Client: How does a binder hold on to a sheet of exposed hydrophobic side chains and histidines when charged loops surround it? My target is a bacterial glyoxalase, and my binder is a 94-residue helical minibinder.

Target: MEELHHIALPVNDIGKAVNWYEKNFDVSKVYEDESWALLAFENISLALVLPGQHPAHIAVKRENAEKHGKLTKHRDGSSSVYVTDPWGNAVEYLKSVP

Starting binder: SKNMKKMKELKEKAKELFKKMAELHKKETGDSSELDKIIEELDSVSVENLTSKELAEFFTKMVKAAGFSFGEGHYAAEIFVKILRAYRRLEKAQ

The predicted pose of the binder on its target:
């Protein structure tokens, strides 16, 4: 059974969006600055991102993420590759650190 | 209490994560002094005086000090969120 890592939604104002989500849902704010935020739900993380910096996407944990394309390495040692589903939605395959 | 002992363990796990973040930052930039100060501040706060919201504020300080943009710290964020969820559950179960 597959594991979702996070969902990312673009918002035009990070601070206002964090405020709206915290007022409407019982979530924990994990991180916030002017360019992105991370909210913890019980079973998944929601990232709030600026339009044009990151697409709306789901991220799926995948050990063999490289079979889907060339991996981008991240500063924390994780790596990922984005694909587009047949309907134009972004999907990130995220390979965690060994 | 039992919950406070578990919360102390979770605080120590968060400190361990933050130390790894500081080590990575020092390897990349040559200086982790700002991150080291944040870790010292967290160390000085007992769990009796540390809410889950405040613990998350320490993580925010760490990420800002390390300059991680979205997508650069998925592993660190994943580890921290697991710690934070557990800490919050214990905090609420008082």
């Amino acid at each position: 059974m597959e594991e979702l890592h996070h969902i990312a939604l673009p918002v035009n104002d990070i601070g206002k969006a964090v405020n709206w989500y915290e007022k409407n849902f019982d979530v924990s704010k994990v991180y916030e600055d002017e360019s992105w935020a991370l909210l913890a739900f019980e079973n998944i993380s929601l990232a709030l991102v600026l339009p044009g910096q990151h697409p709306a996407h789901i991220a799926v944990k995948r050990e063999n993420a490289e079979k889907h394309g060339k991996l981008t390495k991240h500063r924390d040692g994780s790596s990922s590759v984005y694909v587009t589903d047949p309907w134009g939605n972004a999907v990130e395959y995220l390979k965690s650190v060994p | 209490s039992k919950n406070m002992k578990k919360m102390k363990e979770l605080k120590e796990k968060a400190k361990e994560l933050f130390k790894k973040m500081a080590e990575l930052h020092k390897k990349e930039t040559g200086d982790s002094s700002e991150l080291d100060k944040i870790i010292e501040e967290l160390d000085s706060v007992s769990v009796e005086n540390l809410t889950s919201k405040e613990l998350a504020e320490f993580f925010t300080k760490m990420v800002k000090a390390a300059g991680f943009s979205f997508g650069e710290g998925h592993y660190a964020a994943e580890i921290f969120v697991k710690i934070l969820r557990a800490y919050r559950r214990l905090e609420k179960a008082q």

Consultant: It has to cover the nonpolar surface while finding partners for the polar groups it shields from water. All structures and binding effects discussed here are computed predictions, not experimental results. Each mutant is compared with the reference, the best design so far, which is initially your starting binder.

Client: What does T60Y/G73L do, in helices 3 and 4?

Consultant: It gives a predicted loss. Binder L73 reaches target W36, but Y60, lying against target Y31 and E32, gives up threonine's hydrogen bond to the target V30 backbone. That trade may be the cost, although this pair alone cannot separate the mutations.

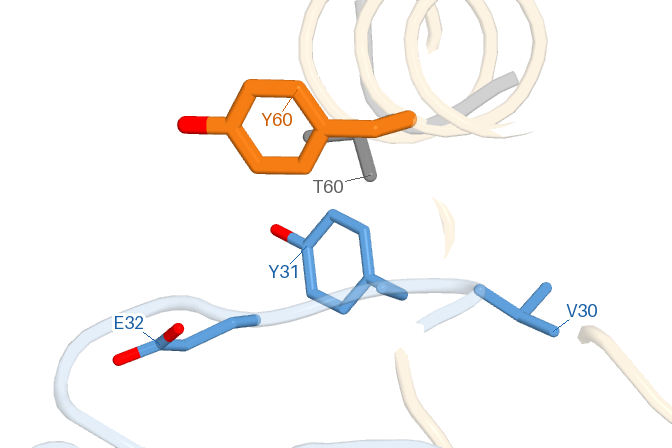
T60Y beside target V30, Y31 and E32, with the old side chain gray, the new one orange and target residues blue. Dashes in these pictures mark polar contacts in a single prediction; some don't hold up in repeat predictions, and the text doesn't count them.

Client: How about H25Y/F68S/F70L/E72R?

Consultant: Predicted binding is reduced. Target R75 loses both its packing against binder loop residue F68 and its salt bridge to binder E72. In helix 4, the smaller L70 no longer reaches target H6 or H57, while position 25 stays peripheral. Stripping R75 of its partners and bringing another positive charge nearby plausibly contributes.

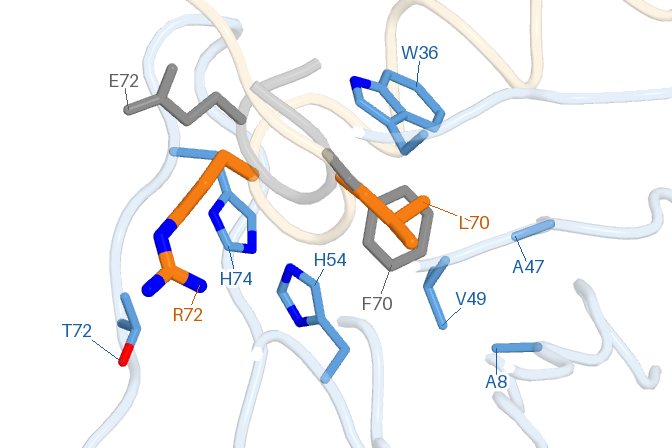
F70L and E72R with target W36, A47, V49, H54 and H74.

Client: And V63E/G73F?

Consultant: The predicted loss is large. Binder V63, in helix 3, normally rests on target Y31, and G73 just grazes target D76. A buried carboxylate or a bulky new ring could disrupt that fit, but the mutant cannot be placed reliably, so its contacts are unknown.

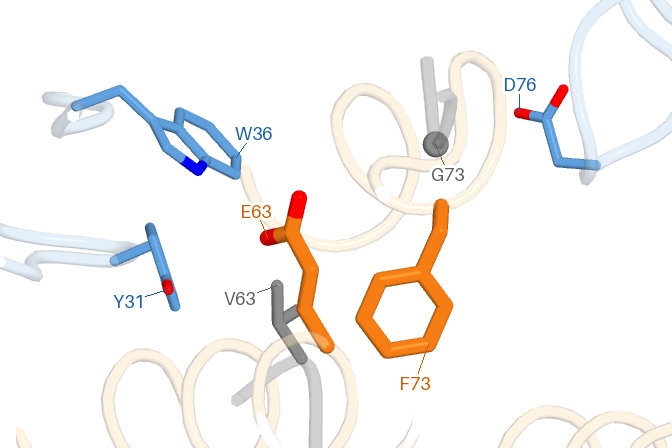
V63E/G73F laid onto the earlier design's pose, near target Y31, W36 and D76.

Client: What happens with F70Y/F80D/V81K/R85W, all in helix 4?

Consultant: This set is expected to hurt. Binder Y70 gains hydrogen bonds to target H6 and H57, but the charged D80 and K81 give up hydrophobic packing on target V30. Binder W85 also loses arginine's bonds to the target E42 and I44 backbone, though it bonds to A40 and F41. Uncovering V30 is one likely cost.

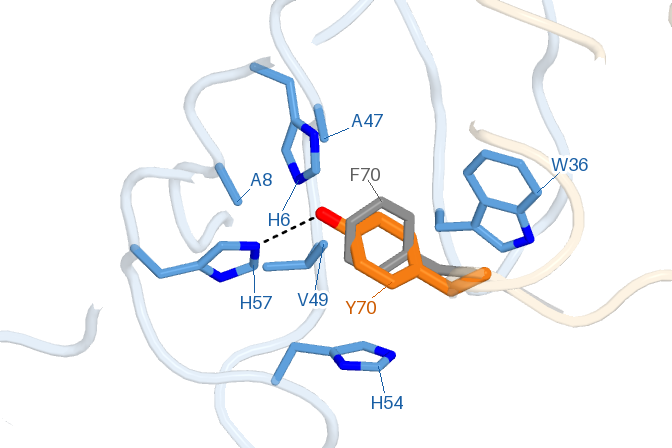
F70Y among target H6, W36, A47, V49, H54 and H57.

Client: What about H74Y alone, in the same helix?

Consultant: Predicted binding is essentially unchanged. Tyrosine keeps the histidine's contacts with target D76 and L94, adds packing on target H5, H6, H74 and E92, and hydrogen-bonds to that glutamate. Why the extra contacts bring no clear benefit is unexplained, and the mutation is not kept.

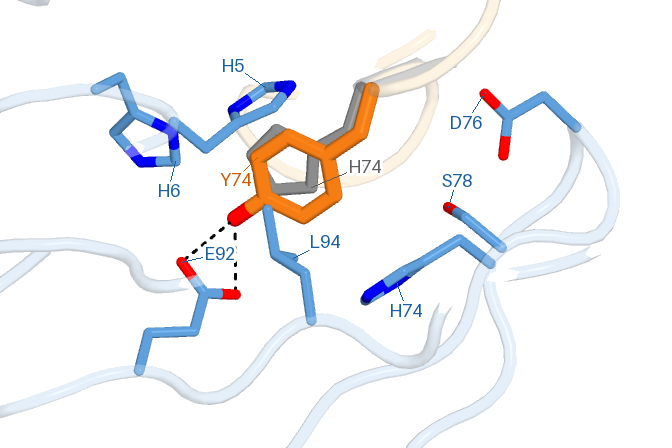
Binder H74Y with target H5, H6, H74, D76, E92 and L94.

Client: How does M7K/L42F/F68Y/G73S fare?

Consultant: It is predicted to be tolerated, without displacing the reference. Binder positions 7 and 42 lie off the interface. Y68 stays on target R75 and adds D76, and binder S73 meets target W36. However, the binder loses its E28 salt bridge to R75 and its E72 backbone bond to D76, so the effects may cancel.

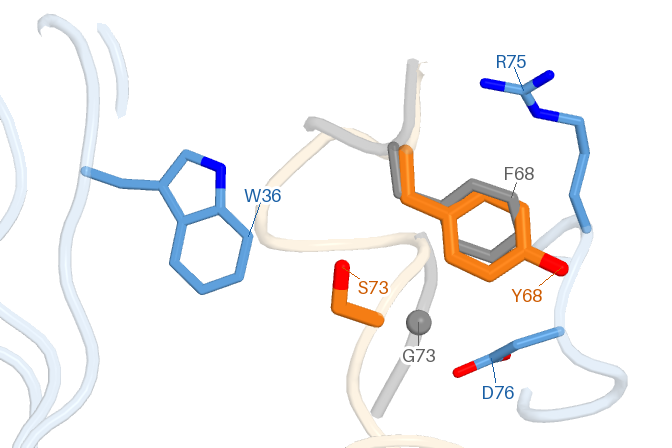
F68Y and G73S near target W36, R75 and D76.

Client: And G73L by itself?

Consultant: That is a predicted gain, and it becomes the reference. Glycine only brushes target D76, whereas leucine lies against target W36. Covering the indole with an aliphatic side chain seems to outweigh losing the backbone bond between binder E72 and target D76. This also points to T60Y as the liability in the earlier pair.

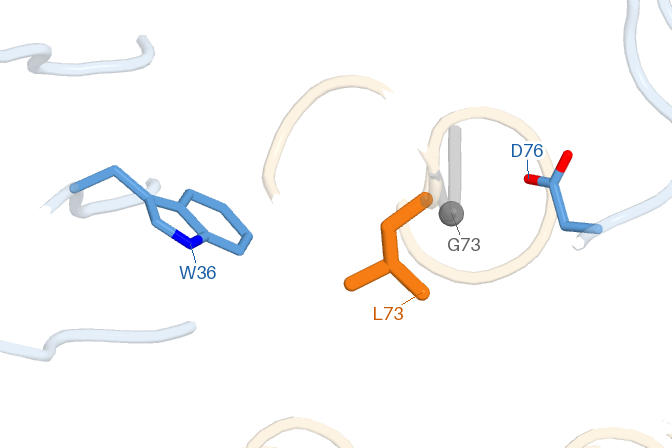
G73L beside target W36 and D76.

Client: What does Y75K/A76F do, just along helix 4?

Consultant: Predicted binding is greatly improved, and both mutations are carried forward. Both positions keep their backbone hydrogen bonds to target D76, and the new phenylalanine also packs against it. Binder K75 stays on D76 but drops tyrosine's contact with target V97. Elsewhere, binder L24 meets target R75, and binder E78 meets target P98. A snugger fit around the target's R75–D76 loop may explain it, but neither mutation can take the credit alone.

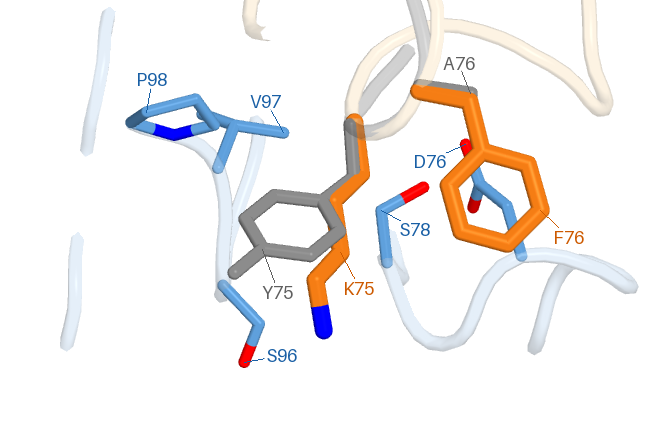
Y75K/A76F with target D76, S78, S96, V97 and P98.

Client: How about A66E/H74Q/F76L/R88P?

Consultant: It is predicted to be severely damaging, and no dependable bound arrangement emerges. In the reference, these positions touch target R75, H6 and L94, D76, and D26 through S28, respectively. Proline removes the salt bridge to D26 and may distort helix 4, but the cause remains uncertain.

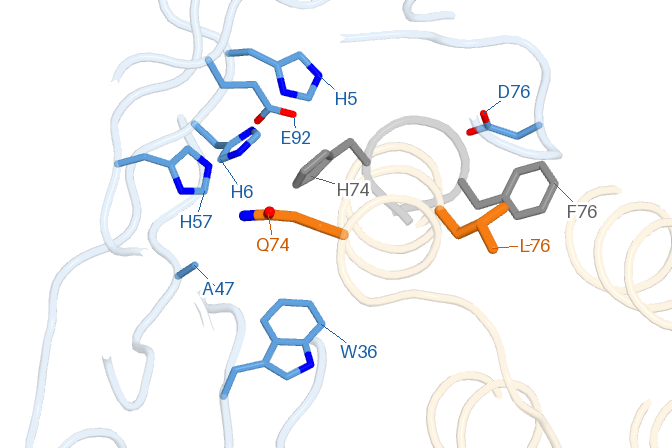
H74Q and F76L with target H5, H6, D76 and E92.

Client: What of F59W/F70Y/L73Y/K92A?

Consultant: Together they are predicted to destabilize the complex. Binder W59 still covers target V30, and Y70 again bonds to target H6 and H57. But binder Y73 abandons target W36, and A92 cannot form lysine's salt bridge to target D26. Given leucine's earlier benefit, losing it is a reasonable suspect.

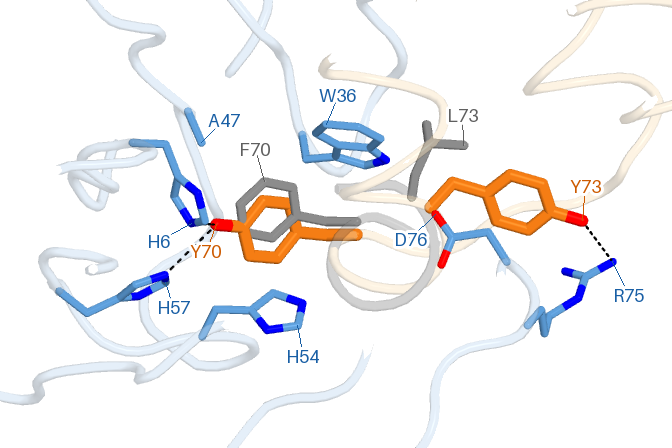
F70Y and L73Y near target H6, W36, H57 and D76.

Client: Does L84A, in helix 4, change anything?

Consultant: It brings a predicted loss. The leucine only skims target S28, K29 and V30, and alanine makes no lasting contact. Binder I79 also leaves target P98. These small changes explain little; leucine may support the packing of its own neighbors.

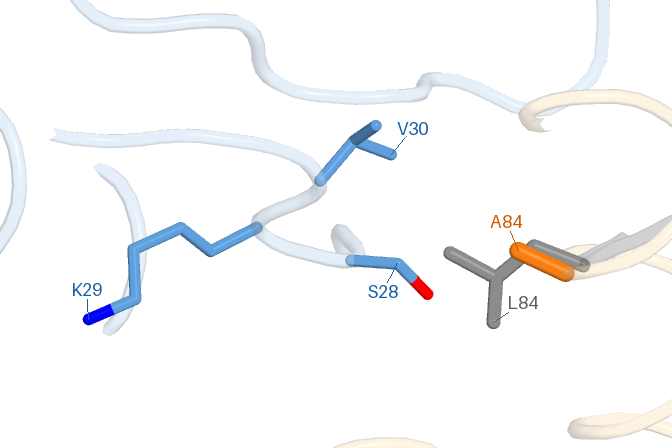
L84A opposite target S28, K29 and V30.

Client: And F68Y/S69E, in the loop before helix 4?

Consultant: Predicted binding stays about level, so the reference stands. Either ring at binder position 68 lies against target R75, and either residue at 69 hardly reaches target W36. The main loop contact survives, which probably accounts for the tolerance.

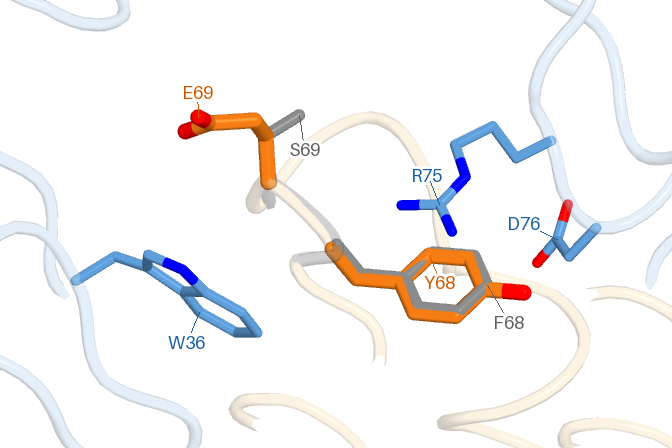
F68Y/S69E with target W36, R75 and D76.

Client: What about K92L, near the binder's C-terminus?

Consultant: It is predicted to be tolerated, though it is not adopted. The salt bridge to target D26 disappears, and leucine finds no partner. An ion pair at the rim competes with water, so this one may be worth little.

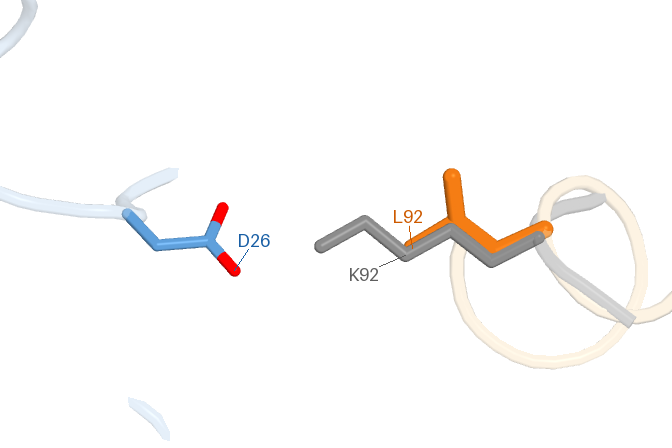
K92L beside target D26.

Client: How does T60Q/K64S/L73F/V81T compare?

Consultant: Predicted binding is reduced. Binder Q60 moves its hydrogen bond from the target V30 backbone to that of E32, and F73 still touches target W36. The shorter S64 largely withdraws from target Y31 and D33, as T81 does from target V30 and A40. Thinner coverage of the sheet could be responsible.

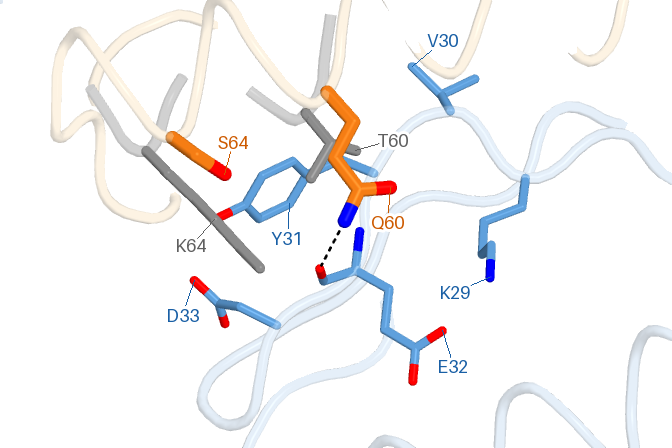
T60Q and K64S along target V30, Y31, E32 and D33.

Client: And T60Q/F68Y/K75N/F76I?

Consultant: This combination is expected to hurt. Binder Q60 bonds to the target E32 backbone, Y68 stays on target R75, and N75 adds hydrogen bonds to target S96 and V97. Binder I76 still touches target D76, yet binder L24 and E78 lose their contacts with target R75 and P98. Both contacts arrive with Y75K/A76F, so replacing that pair may undo its fit.

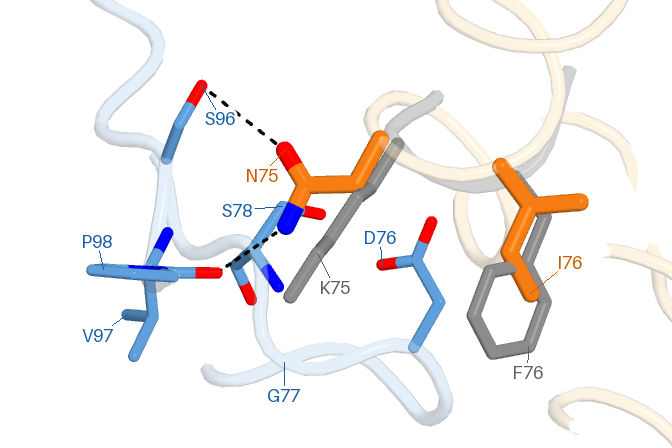
K75N and F76I with target D76, S78, S96, V97 and P98.

Client: What does S69G do in the loop?

Consultant: It is predicted to be damaging. Serine and glycine both merely graze target W36, so the contacts offer no explanation. Glycine may make the binder loop more flexible and costlier to order.

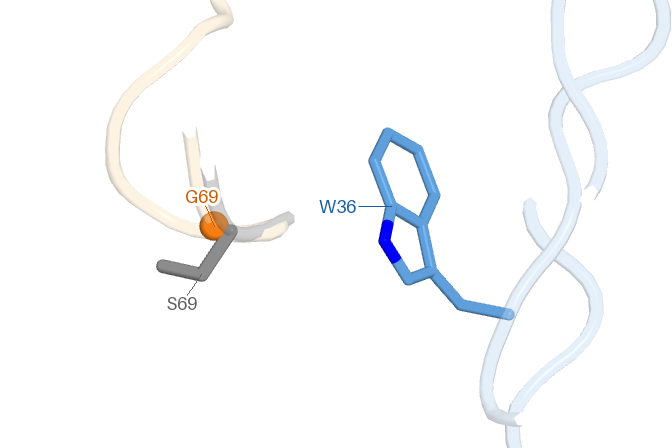
S69G near target W36.

Client: How about V63F/F76V?

Consultant: A large loss is predicted. Binder F63 keeps target Y31 and reaches W36, while binder V76 still packs on target D76 but loses its backbone hydrogen bond there. Crowding at 63, or a beta-branched residue that suits helix 4 poorly, might shift the fit.

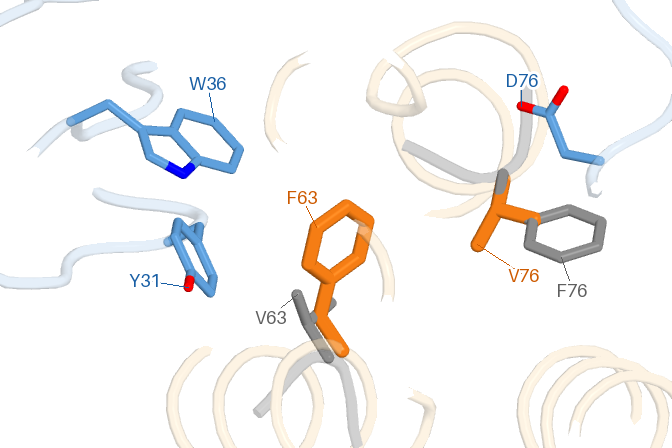
V63F/F76V with target Y31, W36 and D76.

Client: What happens with K20E/T60Q/F68Y/H74Y?

Consultant: It is predicted to be advantageous and becomes the reference. Binder Y74 keeps histidine's contacts, extends to target H5, H74 and E92, and hydrogen-bonds to that glutamate. Binder Q60 trades the target V30 backbone for that of E32, Y68 stays on target R75, and E20, in helix 1, has no lasting target contact. No single mutation can be credited: H74Y alone is neutral in the starting binder, and T60Q and F68Y both also appear in mutants with predicted losses.

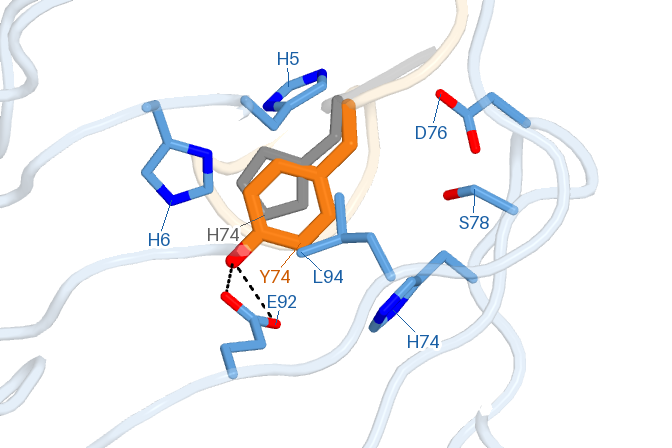
Binder H74Y among target H5, H6, H74, D76, E92 and L94.

Client: Which design comes out best overall?

Consultant: The one carrying K20E/T60Q/F68Y/G73L/H74Y/Y75K/A76F. Its predicted binding is far better than the starting binder's, and its interface is modelled with confidence.

Final binder: SKNMKKMKELKEKAKELFKEMAELHKKETGDSSELDKIIEELDSVSVENLTSKELAEFFQKMVKAAGYSFGELYKFAEIFVKILRAYRRLEKAQ

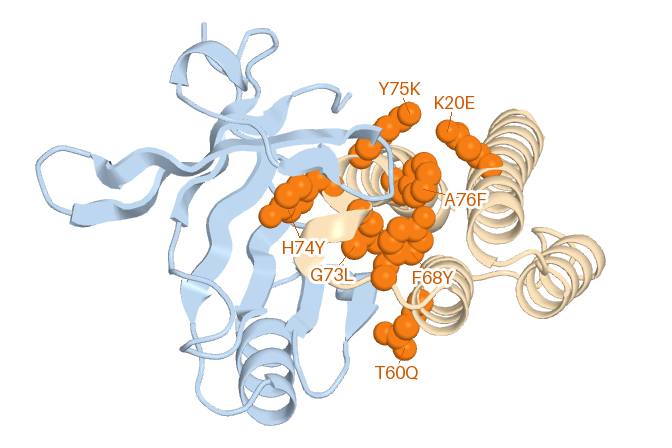
The whole final complex, with the target pale blue, the binder pale orange and side chains that differ from the start as orange spheres.

Client: So what does this target want from a binder?

Consultant: The predictions favor a helix that lays hydrophobic side chains across the sheet. Binder F70 sits among target H6, W36, A47, V49 and H54, and binder F59, F80 and V81 cover target V30. Leucine at binder position 73, against target W36, is the only gain traced to a single mutation. Tyrosine fits at binder position 74, bonding to target E92, though any benefit seems to depend on context.

Around target R75 and D76, they favor an aromatic ring at binder position 68, glutamate at 72, and K75 paired with F76, with the backbone hydrogen bonds intact. At the edges, binder T60 or Q60 and R85 bond to the target backbone, while binder R88 and R89 pair with target D26 and E42. The salt bridge from binder K92 appears dispensable.

On the binder, the predictions disfavor tyrosine at 60, glycine at 69 and alanine at 84. With less certainty, because the mutations come in groups, they also disfavor charge or bulk at 63, replacing F70, aromatic rings at 73, smaller aliphatic residues in place of F76, and polar residues at 80 and 81. Extra hydrogen bonds do not reliably improve predicted binding when packing is lost along the way.